# Single and combined swaps in a minibinder against a YceI-like domain protein

## Target and starting design

The target is a lipid/polyisoprenoid-binding YceI-like domain-containing protein; the sequence used may be one domain of it. The structures and outcomes below are all computed predictions, and no assay stands behind them.

Target sequence: MDATQDDVTATPALGRYAIDTDASTIHFRSRHLFGLLPVKGTFAINSGTVDVAEPVGESALRVEIDAASFHTGNDHRDGDVKSAKFLDTDKHPVITFAADGVEGTAITGRITACGVEKPATLQVQRTTVTASGFTARATTRVDRTEFGVTGSPGMAGRHLDLTLEVVCVRS

Starting minibinder, 74 residues: SIKELIRYVREMKEFAERELEDVERRMAAAEAAEADSGDSAEARRKRRRFRRLIRRLRGIIAVLELMLRRLERQ

Folding the sequences together gives this model.
Amino acid sequence: MDATQDDVTATPALGRYAIDTDASTIHFRSRHLFGLLPVKGTFAINSGTVDVAEPVGESALRVEIDAASFHTGNDHRDGDVKSAKFLDTDKHPVITFAADGVEGTAITGRITACGVEKPATLQVQRTTVTASGFTARATTRVDRTEFGVTGSPGMAGRHLDLTLEVVCVRS
Amino acid sequence: SIKELIRYVREMKEFAERELEDVERRMAAAEAAEADSGDSAEARRKRRRFRRLIRRLRGIIAVLELMLRRLERQ
């Protein structure tokens, strides 16, 4: 079953997990030029932990993302996005998400990017239990202007649709 | 100011031109990959998507060029 629907297929066992960063990826989609041009890319995860608790609302999630890992396969675009005009990754090398609640399939928390912290919600689309832990897919939508990233209006897209594909290993 | 608007429109045209080059490169790469696997319905759909994007980008660039000519006459 490839999830084209809101399908949560399993509940992971209680305990602590580490995100396997080599097996996990954040995908993003954006639309440039007033919505005409779709752009896709990736971010790499530096580290992450998941604590699955009972009750589920006491569960915790923290993800650290390498801001300079932004990649679309276009060197000029990637360099431009990493510059002071956009992410300024020399000054702000890390993007984080830290959960502060779980309600059903929604994980509420805060994203910190470009030195700015804003509320965000991850929607869990699928969870699959494995021998060593679990895998999960979650999505969120980010408005870059909330983080002060306002360069190239109309040219670079305002919203990014993020898909987190994570492999978590019991630690 | 009009100078700021000219700068913005020129920046947008240059941005669109770079995006056009990128789409053209991706189309060429896809065409090269298709040479090994033949001309399928999936390949034809992909070529149509690239051609549509190229037409749209060329249209935007043409409009931005006309806007620049008009603004620079001010």
């Amino acid at each position: 079953m490839d999830a084209t629907q809101d399908d949560v297929t399993a509940t992971p066992a209680l305990g602590r997990y580490a995100i396997d960063t080599d097996a996990s990826t954040i995908h993003f989609r954006s639309r440039h030029l007033f919505g005409l041009l779709p752009v896709k890319g990736t971010f790499a995860i530096n580290s992450g932990t998941v604590d699955v608790a009972e009750p589920v609302g006491e569960s915790a999630l923290r993800v650290e993302i390498d801001a300079a890992s932004f990649h679309t396969g276009n060197d000029h675009r990637d360099g431009d996005v990493k510059s002071a005009k956009f992410l300024d990754t020399d000054k702000h090398p890390v993007i984080t998400f830290a959960a502060d609640g779980v309600e059903g399939t929604a994980i509420t928390g805060r994203i910190t990017a470009c030195g700015v912290e804003k509320p965000a919600t991850l929607q869990v689309q699928r969870t699959t239990v494995t021998a060593s832990g679990f895998t999960a897919r979650a999505t969120t939508r980010v408005d870059r202007t909330e983080f002060g990233v306002t360069g190239s209006p109309g040219m670079a897209g305002r919203h990014l649709d993020l898909t987190l594909e994570v492999v978590c290993v019991r630690s | 100011s009009i100078k700021e608007l000219i700068r913005y429109v020129r920046e947008m045209k240059e941005f669109a031109e770079r995006e056009l080059e990128d789409v053209e490169r991706r189309m060429a790469a896809a065409e090269a990959a298709e040479a090994d696997s033949g001309d399928s319905a999936e390949a034809r759909r992909k070529r149509r998507r690239f051609r549509r994007l190229i037409r749209r980008l060329r249209g935007i660039i043409a409009v931005l060029e006309l806007m620049l000519r008009r603004l620079e006459r001010q």

The site on the target combines a greasy patch with charged and polar surroundings. Leu33, Phe34, Leu36, Leu37 and Pro38 form the nonpolar stretch, with His32 beside them in sequence. Met155 adds a second nonpolar spot within the loop from Ser152 to Ala156. The site also includes the loop residues Thr72, Gly73, Asn74 and Lys85, and the helical residues His76 and Arg77.

The binder meets this site with two helices. In helix 1, Tyr8 hydrogen-bonds to the backbone of target Pro153, Glu11 forms a salt bridge with Lys85, and Glu19 and Asp22 both form salt bridges with Arg77. Met12, Phe15 and Ala16 cover nonpolar target residues. In helix 2, Leu53, Arg56 and Ile60 lie against Leu36 and Leu37.

## Trial 1: Glu11→Leu/Arg18→Met

The Glu11→Leu/Arg18→Met variant is predicted to bind far less strongly than the parent sequence, which is kept. In the parent, binder Glu11 pairs with target Lys85, hydrogen-bonds to Ser152 and touches Met155, while Arg18 rests on His76. The variant's modelled pose is too uncertain to show what replaces these contacts. One likely factor is that Leu carries no charge to pair with Lys85, but the two swaps are not separated here.

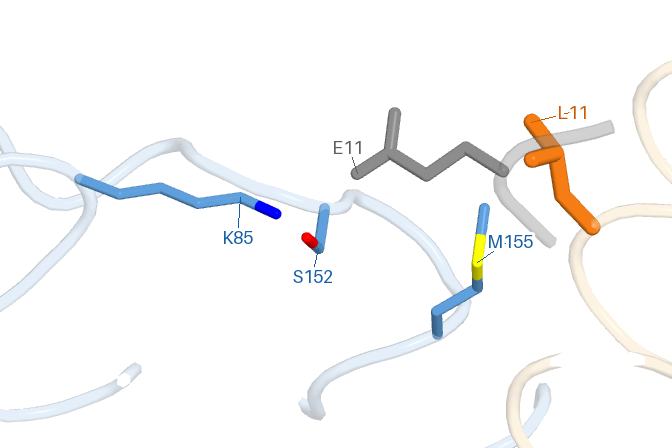
Glu11→Leu near target residues Lys85, Ser152 and Met155, with the old side chain in gray, the new one in orange and the target's residues in blue. Dashes in these pictures mark polar contacts in a single prediction; some don't hold up in repeat predictions, and the text doesn't count them.

## Trial 2: Glu19→Asp

Against the target, the Glu19→Asp variant is predicted to perform far worse than the parent sequence, which stays in place. Binder Glu19 contacts target Leu37 and forms a salt bridge with Arg77. Asp keeps the negative charge but is shorter, so it may not reach both partners. That is an inference, since the variant's pose is not dependable enough to confirm which contacts are lost.

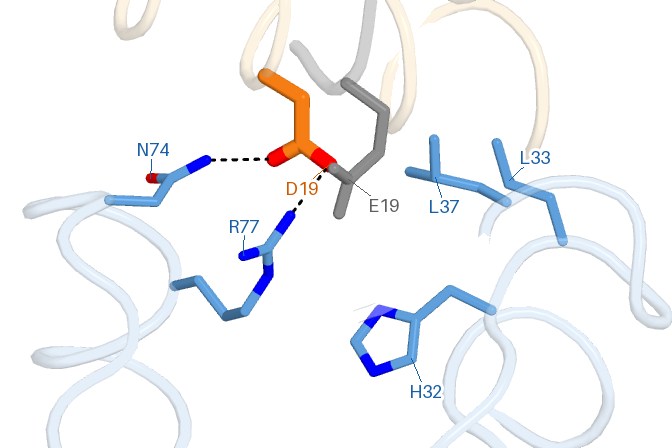
Glu19→Asp near target residues His32, Leu33, Leu37, Asn74 and Arg77.

## Trial 3: Ile60→Met

What Ile60→Met does, basically, is boost predicted binding, and Met60 is carried forward. In helix 2, Ile60 sits against target Leu36; Met60 sits against Leu33 instead. Nearby, binder Leu57 takes up contact with Leu36, and Glu19 gains contact with Leu33. Both side chains are nonpolar, but Met is not branched next to the backbone as Ile is, which may let this part of the interface settle more easily.

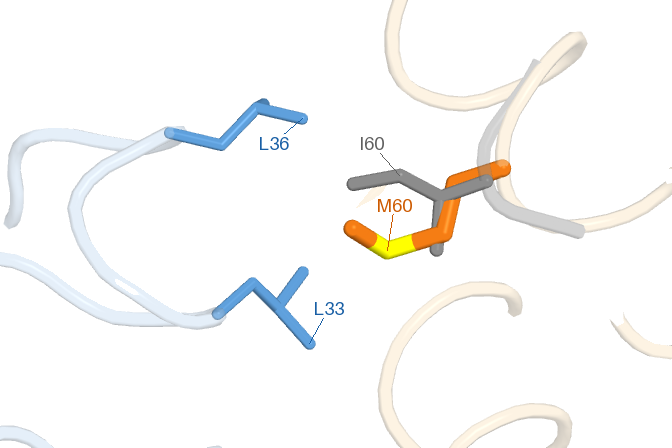
Ile60→Met near target residues Leu33 and Leu36.

## Trial 4: Met60→Leu

Following Met60→Leu, the target is predicted to be bound about as well as by the parent sequence, so Met60 is retained. Leu60 keeps the contact with target Leu33 and adds one with Leu36, while binder Glu19 loses its contact with Leu33. Met and Leu are both nonpolar and similar in size, which fits the near tie.

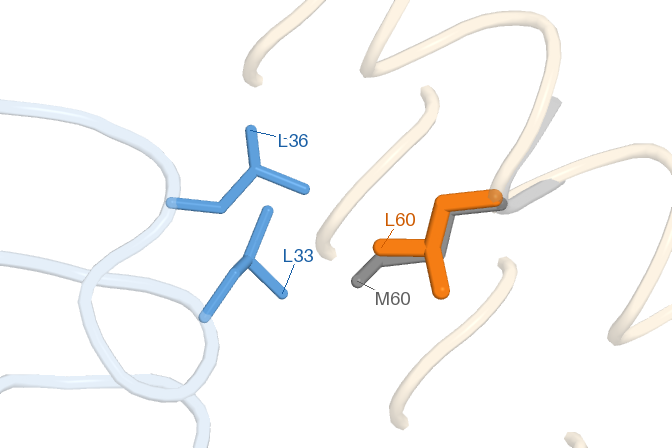
Met60→Leu near target residues Leu33 and Leu36.

## Trial 5: Tyr8→Pro/Asp22→Glu

Tyr8→Pro/Asp22→Glu: a much worse binder, by prediction, and neither swap is kept. Tyr8 hydrogen-bonds to the backbone of target Pro153 and lies against Met155. Asp22 hydrogen-bonds to Asn74 and forms a salt bridge with Arg77. No trustworthy pose exists for the variant. Pro tends to disrupt helices, and position 8 is within helix 1, so it is a plausible culprit. The effect of lengthening Asp22 to Glu cannot be judged from this pair.

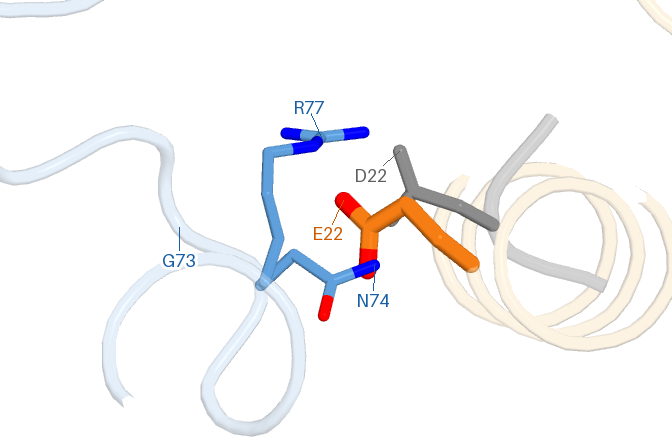
Asp22→Glu near target residues Gly73, Asn74 and Arg77.

## Trial 6: Met12→Ala/Met27→Leu/Arg56→Lys

The Met12→Ala/Met27→Leu/Arg56→Lys variant is predicted to bind better than the parent sequence, and all three swaps are carried forward. Ala12 keeps contact with target Met155 but gives up Phe34, which binder Tyr8 now touches. Position 27 has no steady target contact before or after. Lys56 stays against Leu36, as Arg56 did, and keeps the positive charge. Elsewhere, Glu19 loses a hydrogen bond to His32. The smaller Ala may make room for Tyr8 at Phe34, though the predicted gain belongs to the three swaps together.

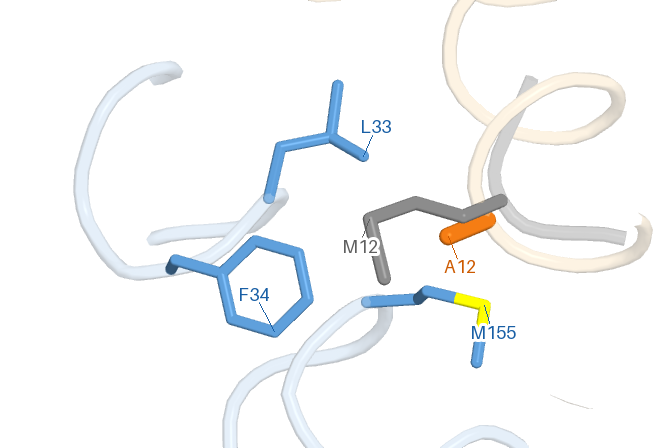
Met12→Ala near target residues Leu33, Phe34 and Met155.

## Trial 7: Glu19→Gln/Lys56→Phe

Against the target, the Glu19→Gln/Lys56→Phe variant is predicted to perform far worse than the parent sequence, which remains the reference. Glu19 touches target Leu33 and Leu37 and pairs with Arg77, while Lys56 lies against Leu36. The variant's contacts cannot be read with confidence. Gln is close to Glu in size but neutral, so losing the charge opposite Arg77 probably contributes. What Phe56 adds or costs is unresolved.

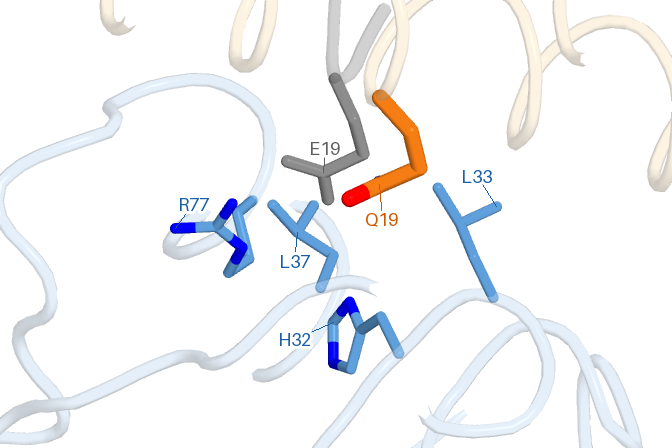
Glu19→Gln near target residues His32, Leu33, Leu37 and Arg77.

## Trial 8: Leu57→Val/Met60→Leu

What Leu57→Val/Met60→Leu does, basically, is boost predicted binding, and both swaps enter the parent sequence. Val57 moves from target Leu36 to Leu33, while Leu60 holds Leu33 and Leu36 and adds Phe34. In helix 1, Glu19 gains a hydrogen bond to His32 and Val23 reaches Leu37. Met60→Leu alone made little difference in an earlier parent, so the smaller Val57 may matter here, alone or in partnership with Leu60.

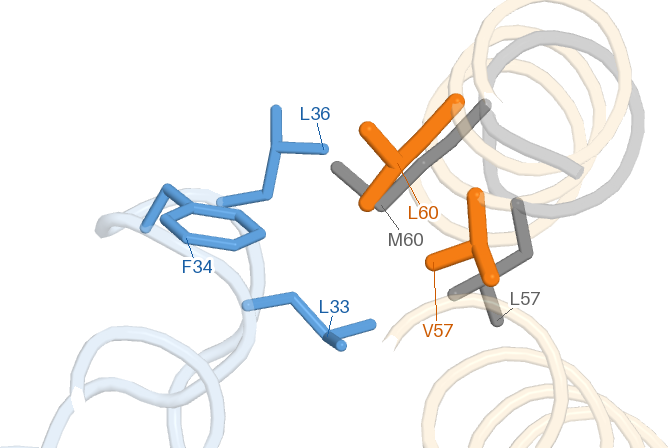
Leu57→Val and Met60→Leu near target residues Leu33, Phe34 and Leu36.

## Trial 9: Arg18→Tyr/Arg25→Glu

Following Arg18→Tyr/Arg25→Glu, the target is predicted to be bound worse than by the parent sequence, and both arginines stay. Tyr18 keeps the contact with target His76 and even adds Arg77. Arg25 has only a glancing contact with Asn74, and Glu25 has no lasting one. These small changes do not explain the drop, and the pair leaves open which swap causes it.

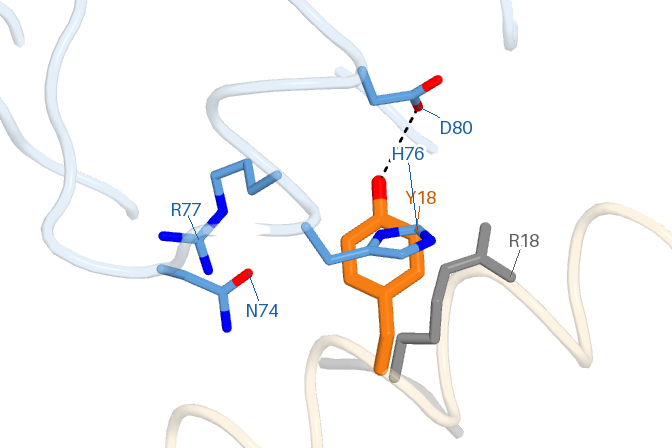
Arg18→Tyr near target residues Asn74, His76, Arg77 and Asp80.

## Trial 10: Glu11→Gly/Phe15→Pro/Asp22→Glu

Glu11→Gly/Phe15→Pro/Asp22→Glu: a much worse binder, as modelled, so the parent sequence is unchanged. Glu11 pairs with target Lys85, and Asp22 with Arg77 and Asn74. Phe15 covers His32, Leu33, Ser152, Met155 and Ala156, a broad footprint for one side chain. The variant yields no reliable pose. Gly and Pro both disfavor helices, which likely harms helix 1, but the three effects cannot be divided.

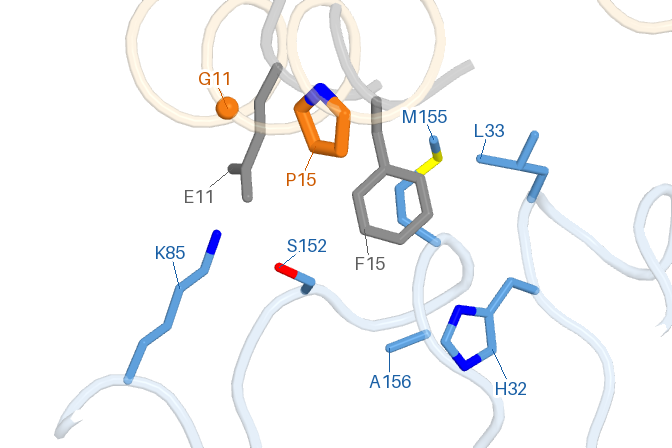
Phe15→Pro and Glu11→Gly near target residues His32, Leu33, Lys85, Ser152, Met155 and Ala156.

## Trial 11: Ala12→His

The Ala12→His variant is predicted to bind far less strongly than the parent sequence, and Ala12 is retained. His12 still touches target Met155 but loses Phe34. The larger change is at binder Tyr8, which loses its contacts with Phe34 and Met155 and its hydrogen bond to the backbone of Pro153. Arg18 gains a hydrogen bond to His76, apparently too little to compensate. A bulkier, polar ring is probably a poor match for this nonpolar spot.

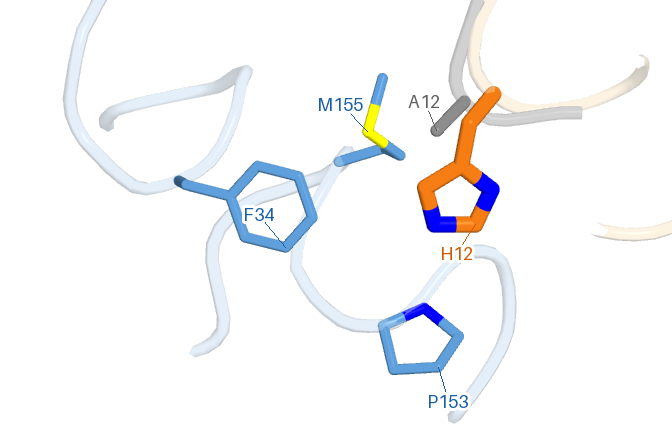
Ala12→His near target residues Phe34, Pro153 and Met155.

## Trial 12: Tyr8→Thr/Asp22→Ile

Against the target, the Tyr8→Thr/Asp22→Ile variant is predicted to perform far worse than the parent sequence, which is kept. Thr8 makes no lasting contact, so Tyr8's hold on target Phe34, Pro153 and Met155 disappears. Binder Glu11 also loses its hydrogen bond to Ser152 and its contact with Met155. Ile22 still touches Asn74 and Arg77 but, being uncharged, cannot form the salt bridge. Both losses look costly, though their shares are unknown.

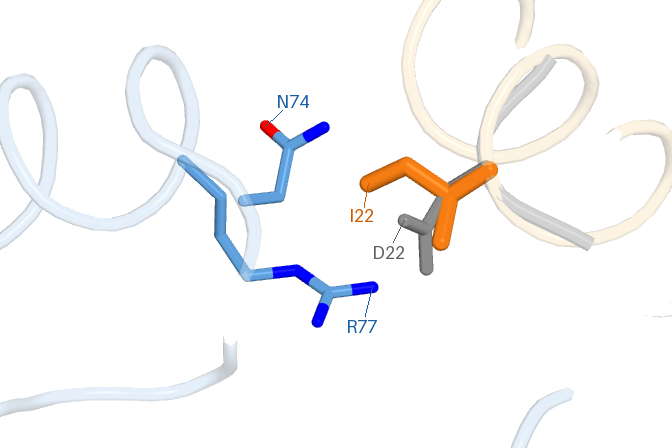
Asp22→Ile near target residues Asn74 and Arg77.

## Trial 13: Glu11→Ala/Asp22→His/Leu60→Gln

What Glu11→Ala/Asp22→His/Leu60→Gln does, basically, is sharply reduce predicted binding, and none of the swaps is adopted. The parent's Glu11 and Asp22 supply negative charge to target Lys85 and Arg77, and Leu60 fills in against Leu33, Phe34 and Leu36. The variant's placement is too doubtful for contacts to be compared. Removing two acidic groups and putting a polar Gln on the greasy patch probably hurts, but the blame cannot be apportioned.

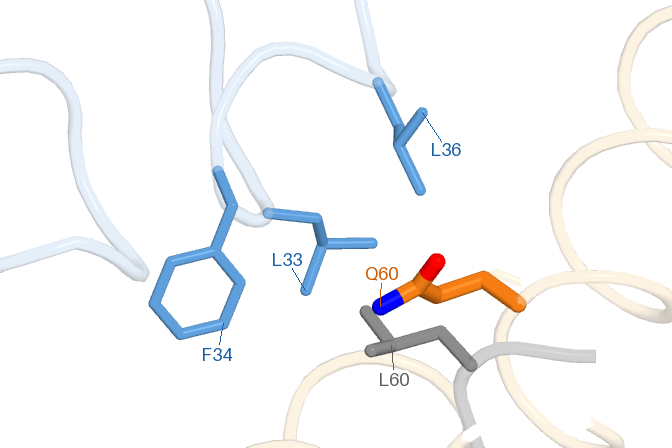
Leu60→Gln near target residues Leu33, Phe34 and Leu36.

## Trial 14: Arg18→Phe/Val57→Leu

Following Arg18→Phe/Val57→Leu, the target is predicted to be bound worse than by the parent sequence, which stands. Phe18 keeps the contact with target His76. Leu57 shifts from Leu33 back to Leu36, and two helix 1 contacts vanish: Glu19's hydrogen bond to His32 and Val23's touch on Leu37. Those same two contacts appeared when Val57 came in, so the bulkier Leu57 may be what disturbs them. Phe18 could still share in the loss.

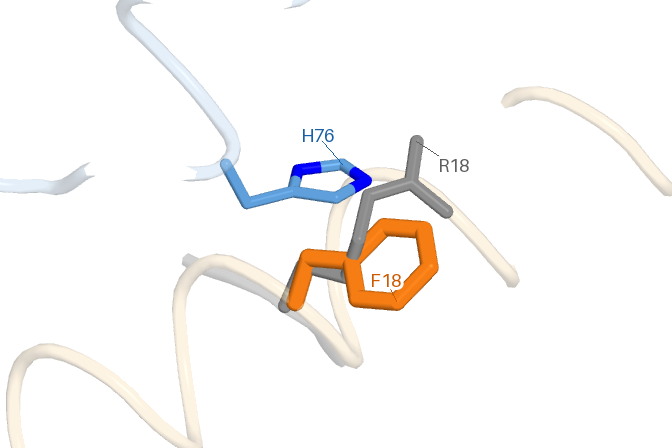
Arg18→Phe near target residue His76.

## Trial 15: Tyr8→Val

Tyr8→Val: a much worse binder, by prediction, and Tyr8 stays. Val8 makes no steady contact with the target, so the contacts with Phe34, Pro153 and Met155 go, along with the hydrogen bond to the Pro153 backbone. Binder Glu11 again loses Ser152 and Met155. Val is smaller than Tyr and has no hydroxyl, which probably leaves it unable to fill the role. Because the swap is made alone, the predicted loss traces to position 8.

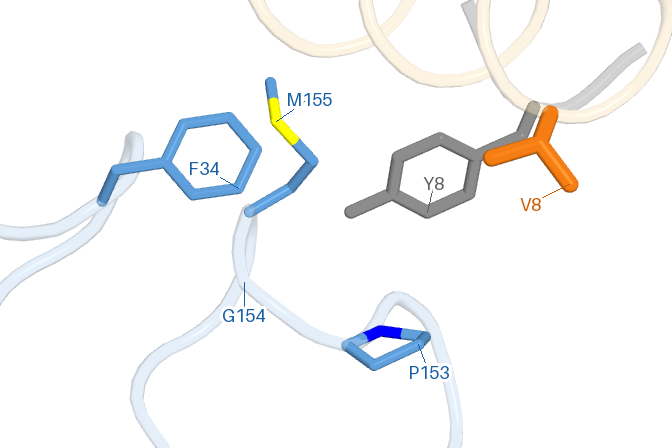
Tyr8→Val near target residues Phe34, Pro153, Gly154 and Met155.

## Trial 16: Glu11→Met/Glu19→Arg

The Glu11→Met/Glu19→Arg variant is predicted to bind far less strongly than the parent sequence, which is retained. Glu11 pairs with target Lys85, while Glu19 pairs with Arg77, hydrogen-bonds to His32 and touches Leu33 and Leu37. The model gives no firm position for the variant. Arg19 would put positive charge near Arg77, where repulsion is likely, and Met11 offers Lys85 no charge. The separate costs remain unknown.

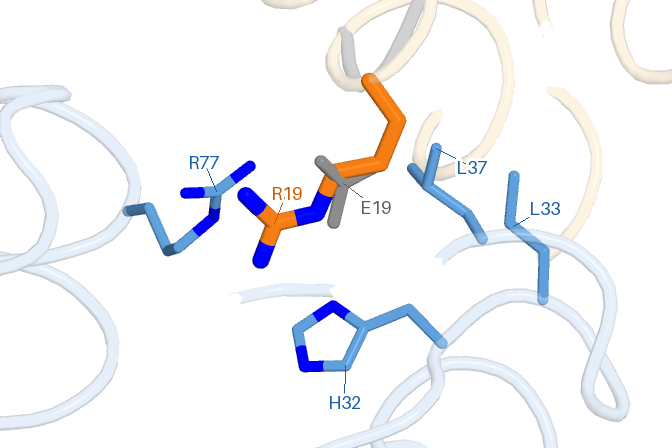
Glu19→Arg, with the variant laid onto the earlier design's pose, near target residues His32, Leu33, Leu37 and Arg77.

## Final sequence

The best design is the parent sequence that emerges from trial 8. It carries Met12→Ala, Met27→Leu, Arg56→Lys, Leu57→Val and Ile60→Leu relative to the start, and is predicted to bind far better than the starting design.

Final minibinder: SIKELIRYVREAKEFAERELEDVERRLAAAEAAEADSGDSAEARRKRRRFRRLIRKVRGLIAVLELMLRRLERQ

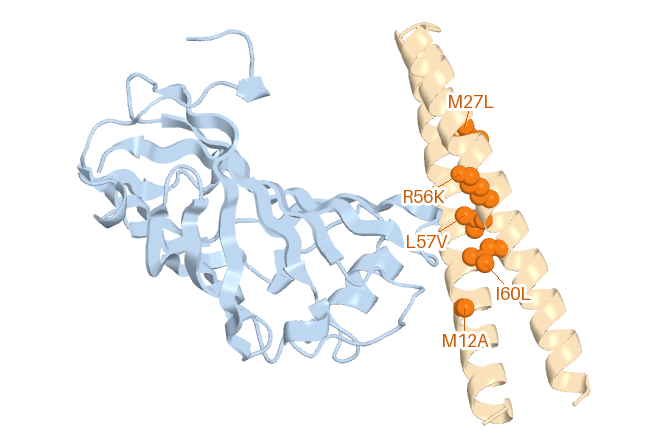
The whole final complex, with the target in pale blue, the binder in pale orange and the side chains that differ from the start as orange spheres.

## What this target wants from a binder

The predictions favor acidic side chains in helix 1 facing the target's Lys85 and Arg77. Glu19 has the clearest support: even Asp, tried alone, is predicted to be far worse, so length seems to matter as well as charge. Glu11 and Asp22 look important too, since every variant changing them falls far behind, but always with other swaps alongside.

Tyr8 is best left as Tyr. Val alone brings a large predicted loss, and the variants with Pro or Thr there, each paired with a swap at Asp22, also fare badly. Position 12 suits a small nonpolar residue: Ala sits within an improved triple, while His alone is strongly disfavored.

On helix 2, the greasy patch of Leu33, Phe34 and Leu36 favors nonpolar side chains at positions 57 and 60. Met or Leu serves at position 60, and Val57 is predicted to work well beside Leu60. Position 56 is more tolerant, since Lys rests against Leu36 in an improved variant. Phe15 covers much of the nonpolar surface from helix 1, though its one replacement, Pro, came in a triple. Arg18 is also worth keeping, with the caution that its replacements were never tested alone.

The predictions advise against helix-disrupting residues in helix 1, polar side chains at positions 12 and 60, and neutral or positive replacements for the acids facing Lys85 and Arg77. Where those swaps came in combination, the advice is tentative.